Engineer: How does a nanobody grip a site that mixes aromatic rings, which favour burial, with charged and polar groups, which need partners once water is displaced? The target is a DUF6624 domain-containing protein from Brevundimonas.

Target sequence: MYRLDQMGRQAMQKVDLSILPPDQEQAANKAMWQAQEDVDEANLNALLAMLPPEGWFLKSRYGEGPSQTAFLIIQHSNLEQWRRFVPVLEPLVATGEVDGAQFGLMYDRLAVNEGRPQRYGTQVTCKKGRWVIDYDNLEDPANADHRRAEAGFPHTLAQYEARFASWPTCREN

Starting nanobody: QVQLQESGGGLVQAGGSLRLSCAASGSFYFIDEMTWYRQAPGKQREWVATMLDIGGAIYASSVEGRFTLSRDNAKNTVYLQMNSLKPEDTAVYYCNLFTPKGEYWGQGTQVTVSS

Predicted complex (target, then binder):
Amino acid sequence: MYRLDQMGRQAMQKVDLSILPPDQEQAANKAMWQAQEDVDEANLNALLAMLPPEGWFLKSRYGEGPSQTAFLIIQHSNLEQWRRFVPVLEPLVATGEVDGAQFGLMYDRLAVNEGRPQRYGTQVTCKKGRWVIDYDNLEDPANADHRRAEAGFPHTLAQYEARFASWPTCREN
Amino acid sequence: QVQLQESGGGLVQAGGSLRLSCAASGSFYFIDEMTWYRQAPGKQREWVATMLDIGGAIYASSVEGRFTLSRDNAKNTVYLQMNSLKPEDTAVYYCNLFTPKGEYWGQGTQVTVSS
């Protein structure tokens, strides 16, 4: 298992863009975002090339750091990878190789992107100008807090929703 | 437990730039909902920007177009690039991490923009 983050760290070096005209400052900011996205893609490709024969970077075999790094890379990648790895990771929750609450966040991200109900209510959406959890697209809402507690979430949905009360109004999609 | 360490604050002239960093350590919980707040003397703490779990970001209107969030997922670090700084950006900047396992705050880093 190798550290895949070296290029990304260096691309985030402090840059003084204030010496540029405003239109060039905006263009430079956009280029910095693109450089980070290129590094993230390279990290994903390297991770996929290094997959163990058992299909995942088990915490018990490769250590907590490498296993968590692999999880992060997949979680922040794309729909294709979530479709691939959610089924791989789900049974690993029961064995303790993958954290239940972390898995739940990836599961819900996949579910929302496939147009399916969330299981744990981890994905925020915009309704009527407000950031909310969409209870109409949540599995068995009456028992969601029970599922969250069993997975290891420390907050109820109501407690989580209070967090975005201060966020600005949003536009519905 | 997760610990947050802010860095990169300091004194800068109006029109200048700074990059703040917030590094998460300890329990390897990923930065899906990292938020920057700021508090100027005599004012309430105000929301500045949030890194969304899907990789995008939202910004307060007062900083949109001047501040940019980014992250290094493998290092559990979020950056706030602050350009075209104004005296009214002077504040203590706090990072806040909200994870499936809990909510965490950094101790803050001072940003002072001289006119």

Analyst: It has to satisfy both chemistries. Initially, binder Phe98 lies against target His155, Tyr160 and Arg163, while binder Glu33 and Glu103 form salt bridges with that arginine. CDR2 covers target Trp167. Every structure and binding outcome here is predicted, and none is measured. Numbering is sequential along each chain, without an antibody scheme.

Engineer: Is this binder improved by I58L/E103Q?

Analyst: It appears not; predicted binding worsens. In CDR2, Leu58 reaches beyond target Trp167 to Trp131 and Pro168, but in CDR3, Gln103 reduces the salt bridge with target Arg163 to a hydrogen bond. The lost charge may outweigh the added packing, though neither substitution is isolated.

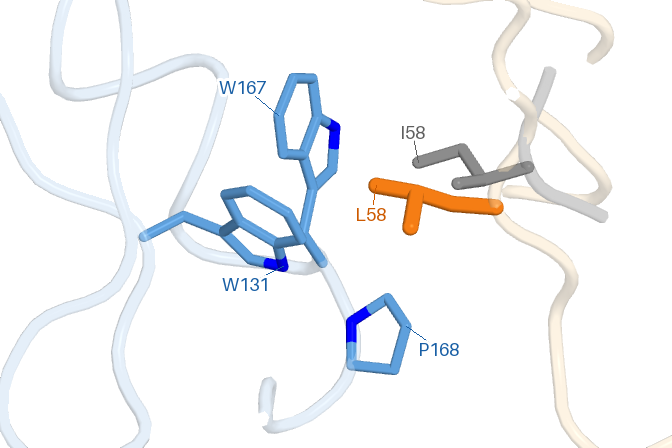
I58L beside target Trp131, Trp167 and Pro168, with the old side chain gray, the new one orange and target residues blue. These views use one predicted model apiece and draw its polar contacts as dashes; the text goes by what most predictions agree on, which may be fewer bonds.

Engineer: Should E33D/F98L be considered a gain-of-binding mutant?

Analyst: No, it is predicted to lose binding heavily. Both substitutions shrink side chains that meet target Arg163, which might undo charge pairing and packing together. No reliable pose emerges, so the new contacts are unknown.

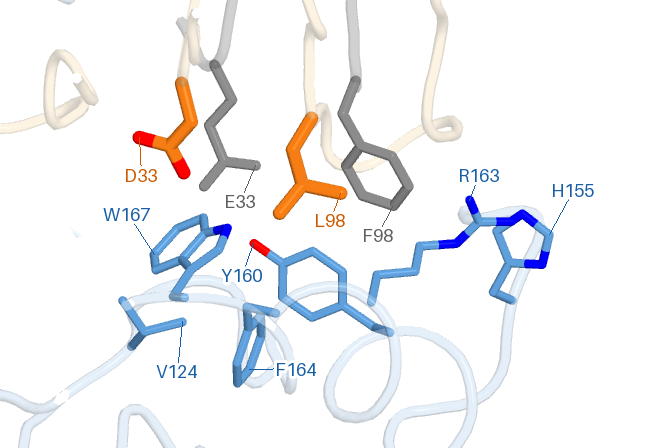
E33D/F98L with target His155, Tyr160, Arg163 and Trp167.

Engineer: Tell me if L52F compromises binding.

Analyst: It doesn't; it strengthens predicted binding. This CDR2 position rests against target Trp167 before and after, and an aromatic ring plausibly fits the indole better. The binder shifts, gaining contacts with target His76, Arg9 and Gln13, while its Phe30 leaves target Phe71. This mutant becomes the best design so far.

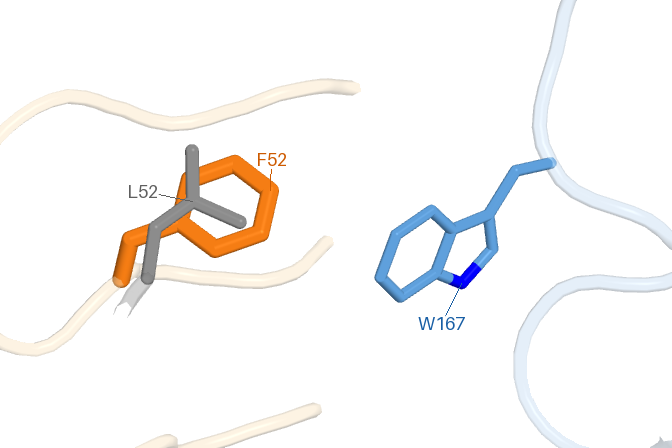
L52F beside target Trp167.

Engineer: Is complex formation favoured or disfavoured by adding Y29T/G102T?

Analyst: Disfavoured, in the prediction. Tyr29 in CDR1 has no stable partner, and Thr29 only grazes target Arg9 and Leu72. Position 102 in CDR3 skims target Pro154 either way. These contacts don't explain the loss.

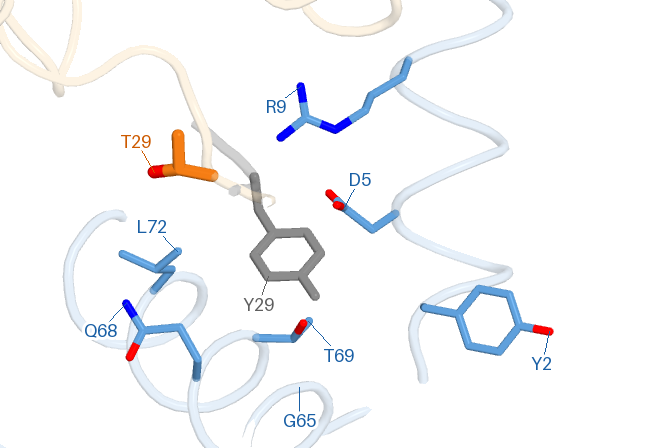
Y29T with target Arg9, Gln68 and Leu72 among its neighbours.

Engineer: Is the binder improved by Y59W?

Analyst: It appears not; predicted binding hardly changes. Either ring at this CDR2 position only brushes target Pro168, so the larger one probably buries little extra surface. Tyr59 stays.

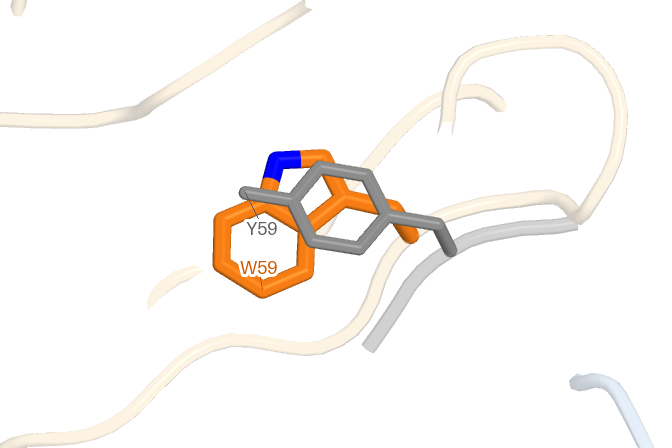
Y59W, with no target residue close enough to draw.

Engineer: Does Y29F/P100S count as a gain-of-binding mutant?

Analyst: No, it loses predicted binding. Pro100 in CDR3 sits against target Ala101, Gln102, Leu105 and Phe153, of which Ser100 keeps only Ala101. Binder Phe29 scarcely reaches target Gln68, and the pose moves. Thinner packing could contribute, but the substitutions' effects can't be separated.

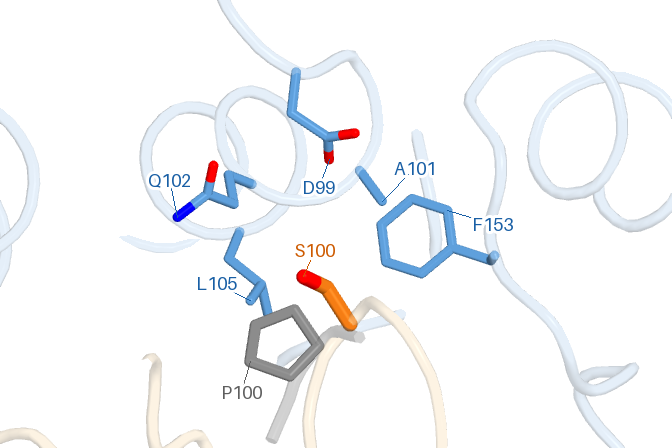
P100S with target Ala101, Gln102, Leu105 and Phe153.

Engineer: Tell me if F52L/P100F compromises binding.

Analyst: Yes, modelled binding is compromised. Binder Leu52 still meets target Trp167, but Phe100, despite its bulk, retains only target Leu105. The pose shifts, and framework contacts with target Trp33, Gln13 and Glu25 disappear. Undoing L52F probably accounts for some of the loss.

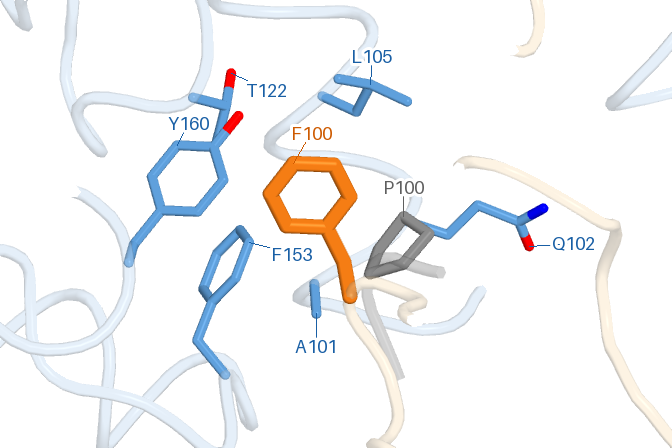
P100F with target Ala101, Gln102, Leu105 and Phe153.

Engineer: Is complex formation favoured or disfavoured by Y29K/G55W?

Analyst: Disfavoured, as computed. Gly55 in CDR2 lightly touches target Trp33, whereas Trp55 settles against target Thr125 and Trp131. Binder Lys29 merely grazes target Thr69 and Leu72. The binder moves and gives up contacts with target Arg9 and Gln13, perhaps to accommodate the indole.

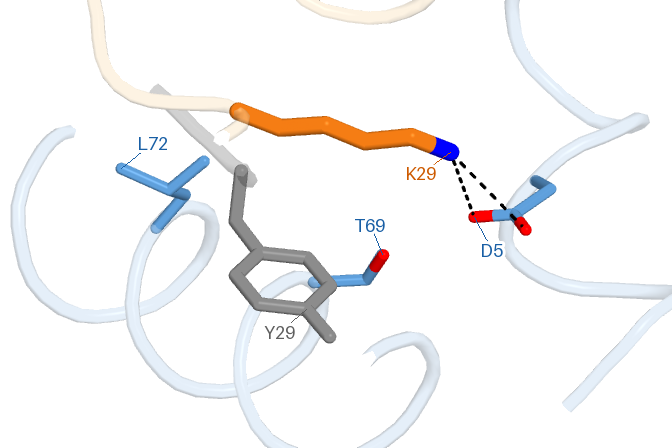
Y29K near target Asp5, Thr69 and Leu72, with the old binder laid onto the new pose.

Engineer: Is the binder improved by F98I?

Analyst: It appears not; predicted binding worsens sharply. The CDR3 ring that lies against target His155, Tyr160 and Arg163 is gone, and the mutant can't be placed with confidence. In this background, a beta-branched side chain seems a poor substitute for that flat surface.

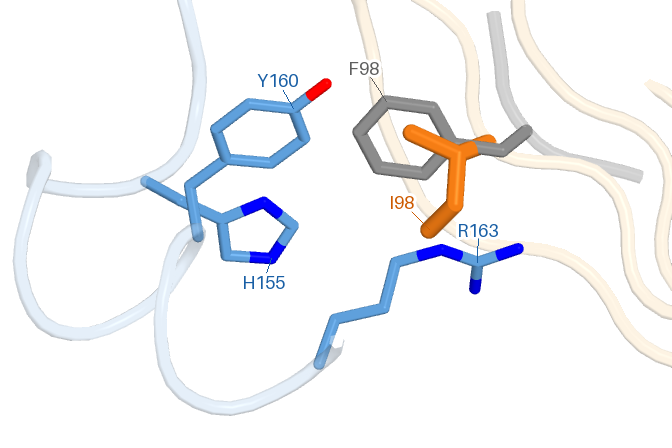
F98I with target His155, Tyr160 and Arg163.

Engineer: Should Y29G/F30S be considered a gain-of-binding mutant?

Analyst: Yes, it gains predicted binding. In CDR1, Phe30 leans on target Leu72, whereas Ser30, in a shifted pose, hydrogen-bonds to target Gln75 and Gln102, including a backbone bond with the latter. Binder Gly29 makes only glancing contacts, and Thr35 loses its hydrogen bond to target Arg163. A small hydroxyl suits those amides, and glycine may help the loop reach them, but the credit belongs to the pair. Both join L52F in the best design so far.

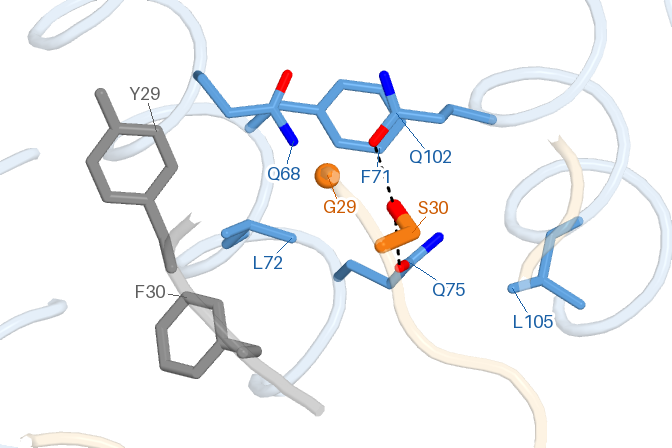
Y29G/F30S near target Leu72, Gln75 and Gln102, with the old binder laid onto the new pose.

Engineer: Tell me if S30N/P100G compromises binding.

Analyst: Yes, predicted binding is severely compromised. Binder Ser30 and Pro100 both touch target Gln102, and replacing them leaves no trustworthy pose. Asparagine may not fit serine's hydrogen-bond geometry, and glycine may loosen CDR3, but there are no new contacts to check this against.

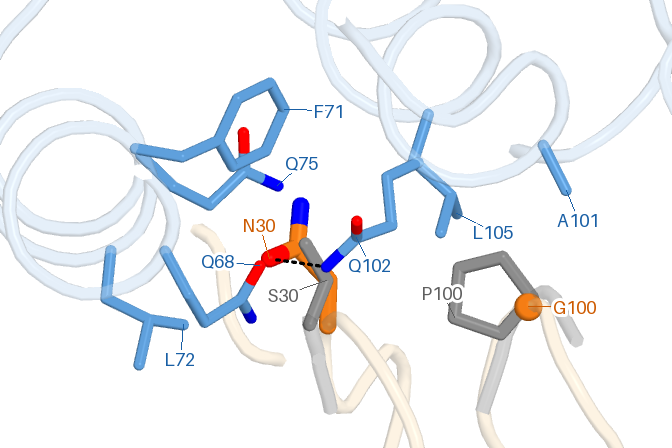
S30N/P100G with target Gln75, Ala101, Gln102 and Leu105.

Engineer: Is complex formation favoured or disfavoured by S27P?

Analyst: Disfavoured, by prediction. Neither residue at this CDR1 position steadily touches the target. However, binder Ser30 loses its backbone bond and packing with target Gln102, and binder Ile54 leaves target Arg109, although Thr35 regains its bond to target Arg163. Proline's rigidity may act indirectly by reshaping the loop.

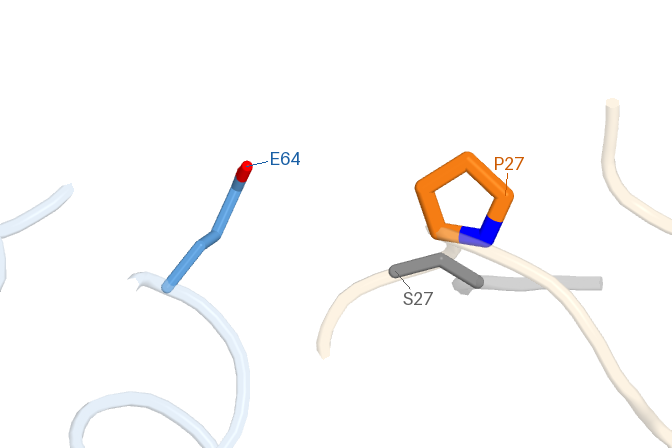
S27P near target Glu64.

Engineer: Is the binder improved by S30F/E103D?

Analyst: It appears not; computed binding worsens. Binder Phe30 trades the hydrogen bonds with target Gln75 and Gln102 for packing against His76, and the pose shifts. Binder Asp103 keeps the salt bridge to target Arg163. That points toward position 30, though the shorter acid may also cost something.

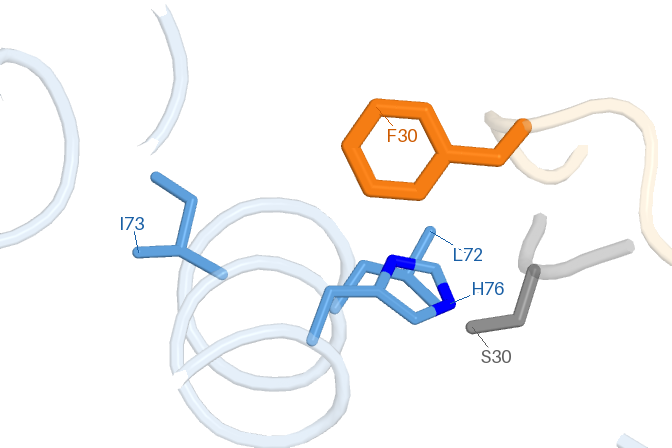
S30F near target Leu72, Ile73 and His76, with the old binder laid onto the new pose.

Engineer: Should E33L/P100S be considered a gain-of-binding mutant?

Analyst: Yes, it is predicted to gain binding. In CDR1, Leu33 keeps the packing against target Trp167 but gives up glutamate's salt bridge to Arg163 and hydrogen bond to Tyr160. Binder Asp32 now bonds to that tyrosine and touches target Leu105, which binder position 100 releases while keeping target Ala101 and Gln102. Leucine may suit the indole's surroundings better than a charge, with Asp32 compensating, but neither substitution is isolated. Both are carried forward.

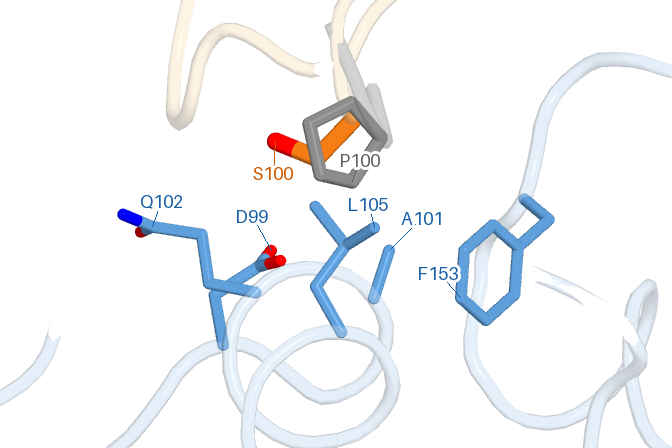
P100S with target Ala101, Gln102, Leu105 and Phe153.

Engineer: Tell me if D32E/F98L compromises binding.

Analyst: No, predicted binding is essentially intact. Binder Glu32 keeps target Leu105 but loses Tyr160, while binder Leu98 keeps target Tyr160 and Arg163 but loses His155. Binder Tyr37 also drops its bond to target Arg163. A new contact between binder Phe52 and target Val124 may offset these losses. Leucine at 98 thus seems tolerable here, unlike in the earlier mutant with E33D. The best design so far is unchanged.

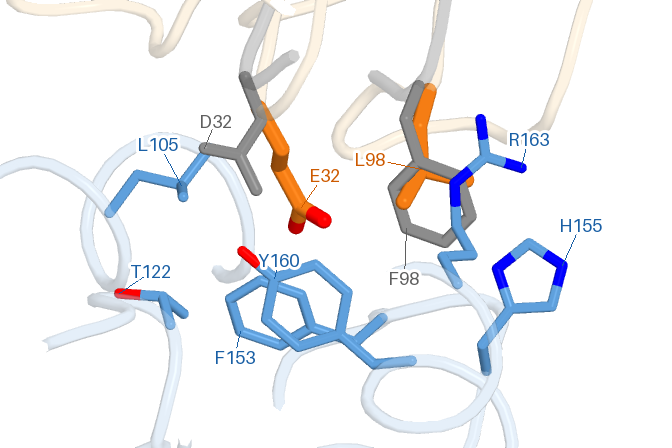
D32E/F98L with target Leu105, His155, Tyr160 and Arg163.

Engineer: Is complex formation favoured or disfavoured by I31V/F52L?

Analyst: Strongly disfavoured, in the model. Binder Leu52 still meets target Trp131 and Trp167, and position 31 in CDR1 just swaps a faint contact with target Arg109 for one with Leu105. But the pose shifts, breaking hydrogen bonds to target Tyr160, Arg163 and His76 while adding one to Gln123. Binder Phe52 may help set the orientation, though I31V could share the blame.

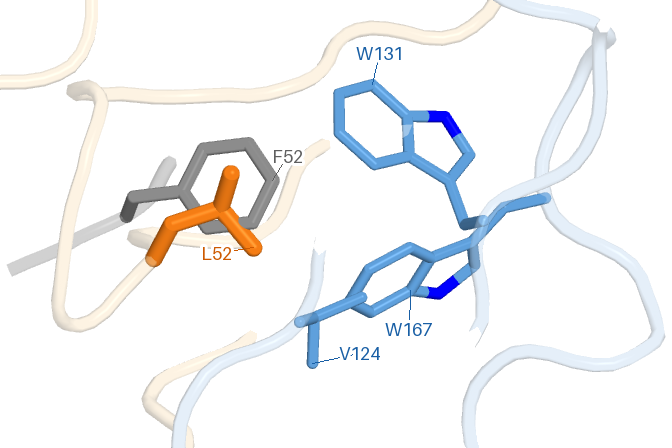
F52L with target Val124, Trp131 and Trp167.

Engineer: Which design is best overall?

Analyst: The one carrying Y29G/F30S/E33L/L52F/P100S. It is predicted to bind far better than the start, and its interface is modelled with confidence.

Final sequence: QVQLQESGGGLVQAGGSLRLSCAASGSFGSIDLMTWYRQAPGKQREWVATMFDIGGAIYASSVEGRFTLSRDNAKNTVYLQMNSLKPEDTAVYYCNLFTSKGEYWGQGTQVTVSS

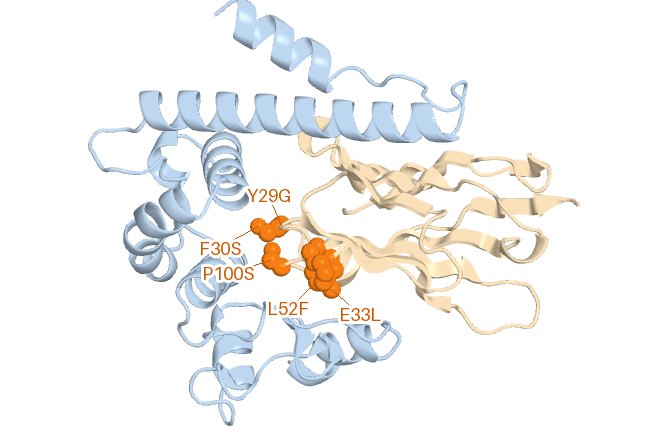
The final complex, with the target pale blue, the binder pale orange and side chains that differ from the start as orange spheres.

Engineer: What does this target want from a binder?

Analyst: The predictions favour a hydrophobic cover for target Trp167 and Trp131, built from binder Phe52 with Leu33, Trp47 and Ile58. Phenylalanine at 52 is the only gain traced to a single substitution. They also favour a small hydroxyl at binder position 30, alongside Gly29, facing target Gln75 and Gln102.

Around target Tyr160 and Arg163, the favoured arrangement is a flat ring at binder position 98, hydrogen bonds from Asp32, Tyr37 and Asn96, and a negative charge at 103. Binder Asp53 pairs with target Arg109. Context matters: serine at 100 accompanies a gain with E33L but a loss with Y29F, and leucine at 98 is tolerated only in the later background.

The predictions argue most clearly against isoleucine at 98 and proline at 27. With less certainty, because the substitutions come in pairs, they also discourage neutralising Glu103, putting tryptophan at 55, or placing glycine or phenylalanine at 100.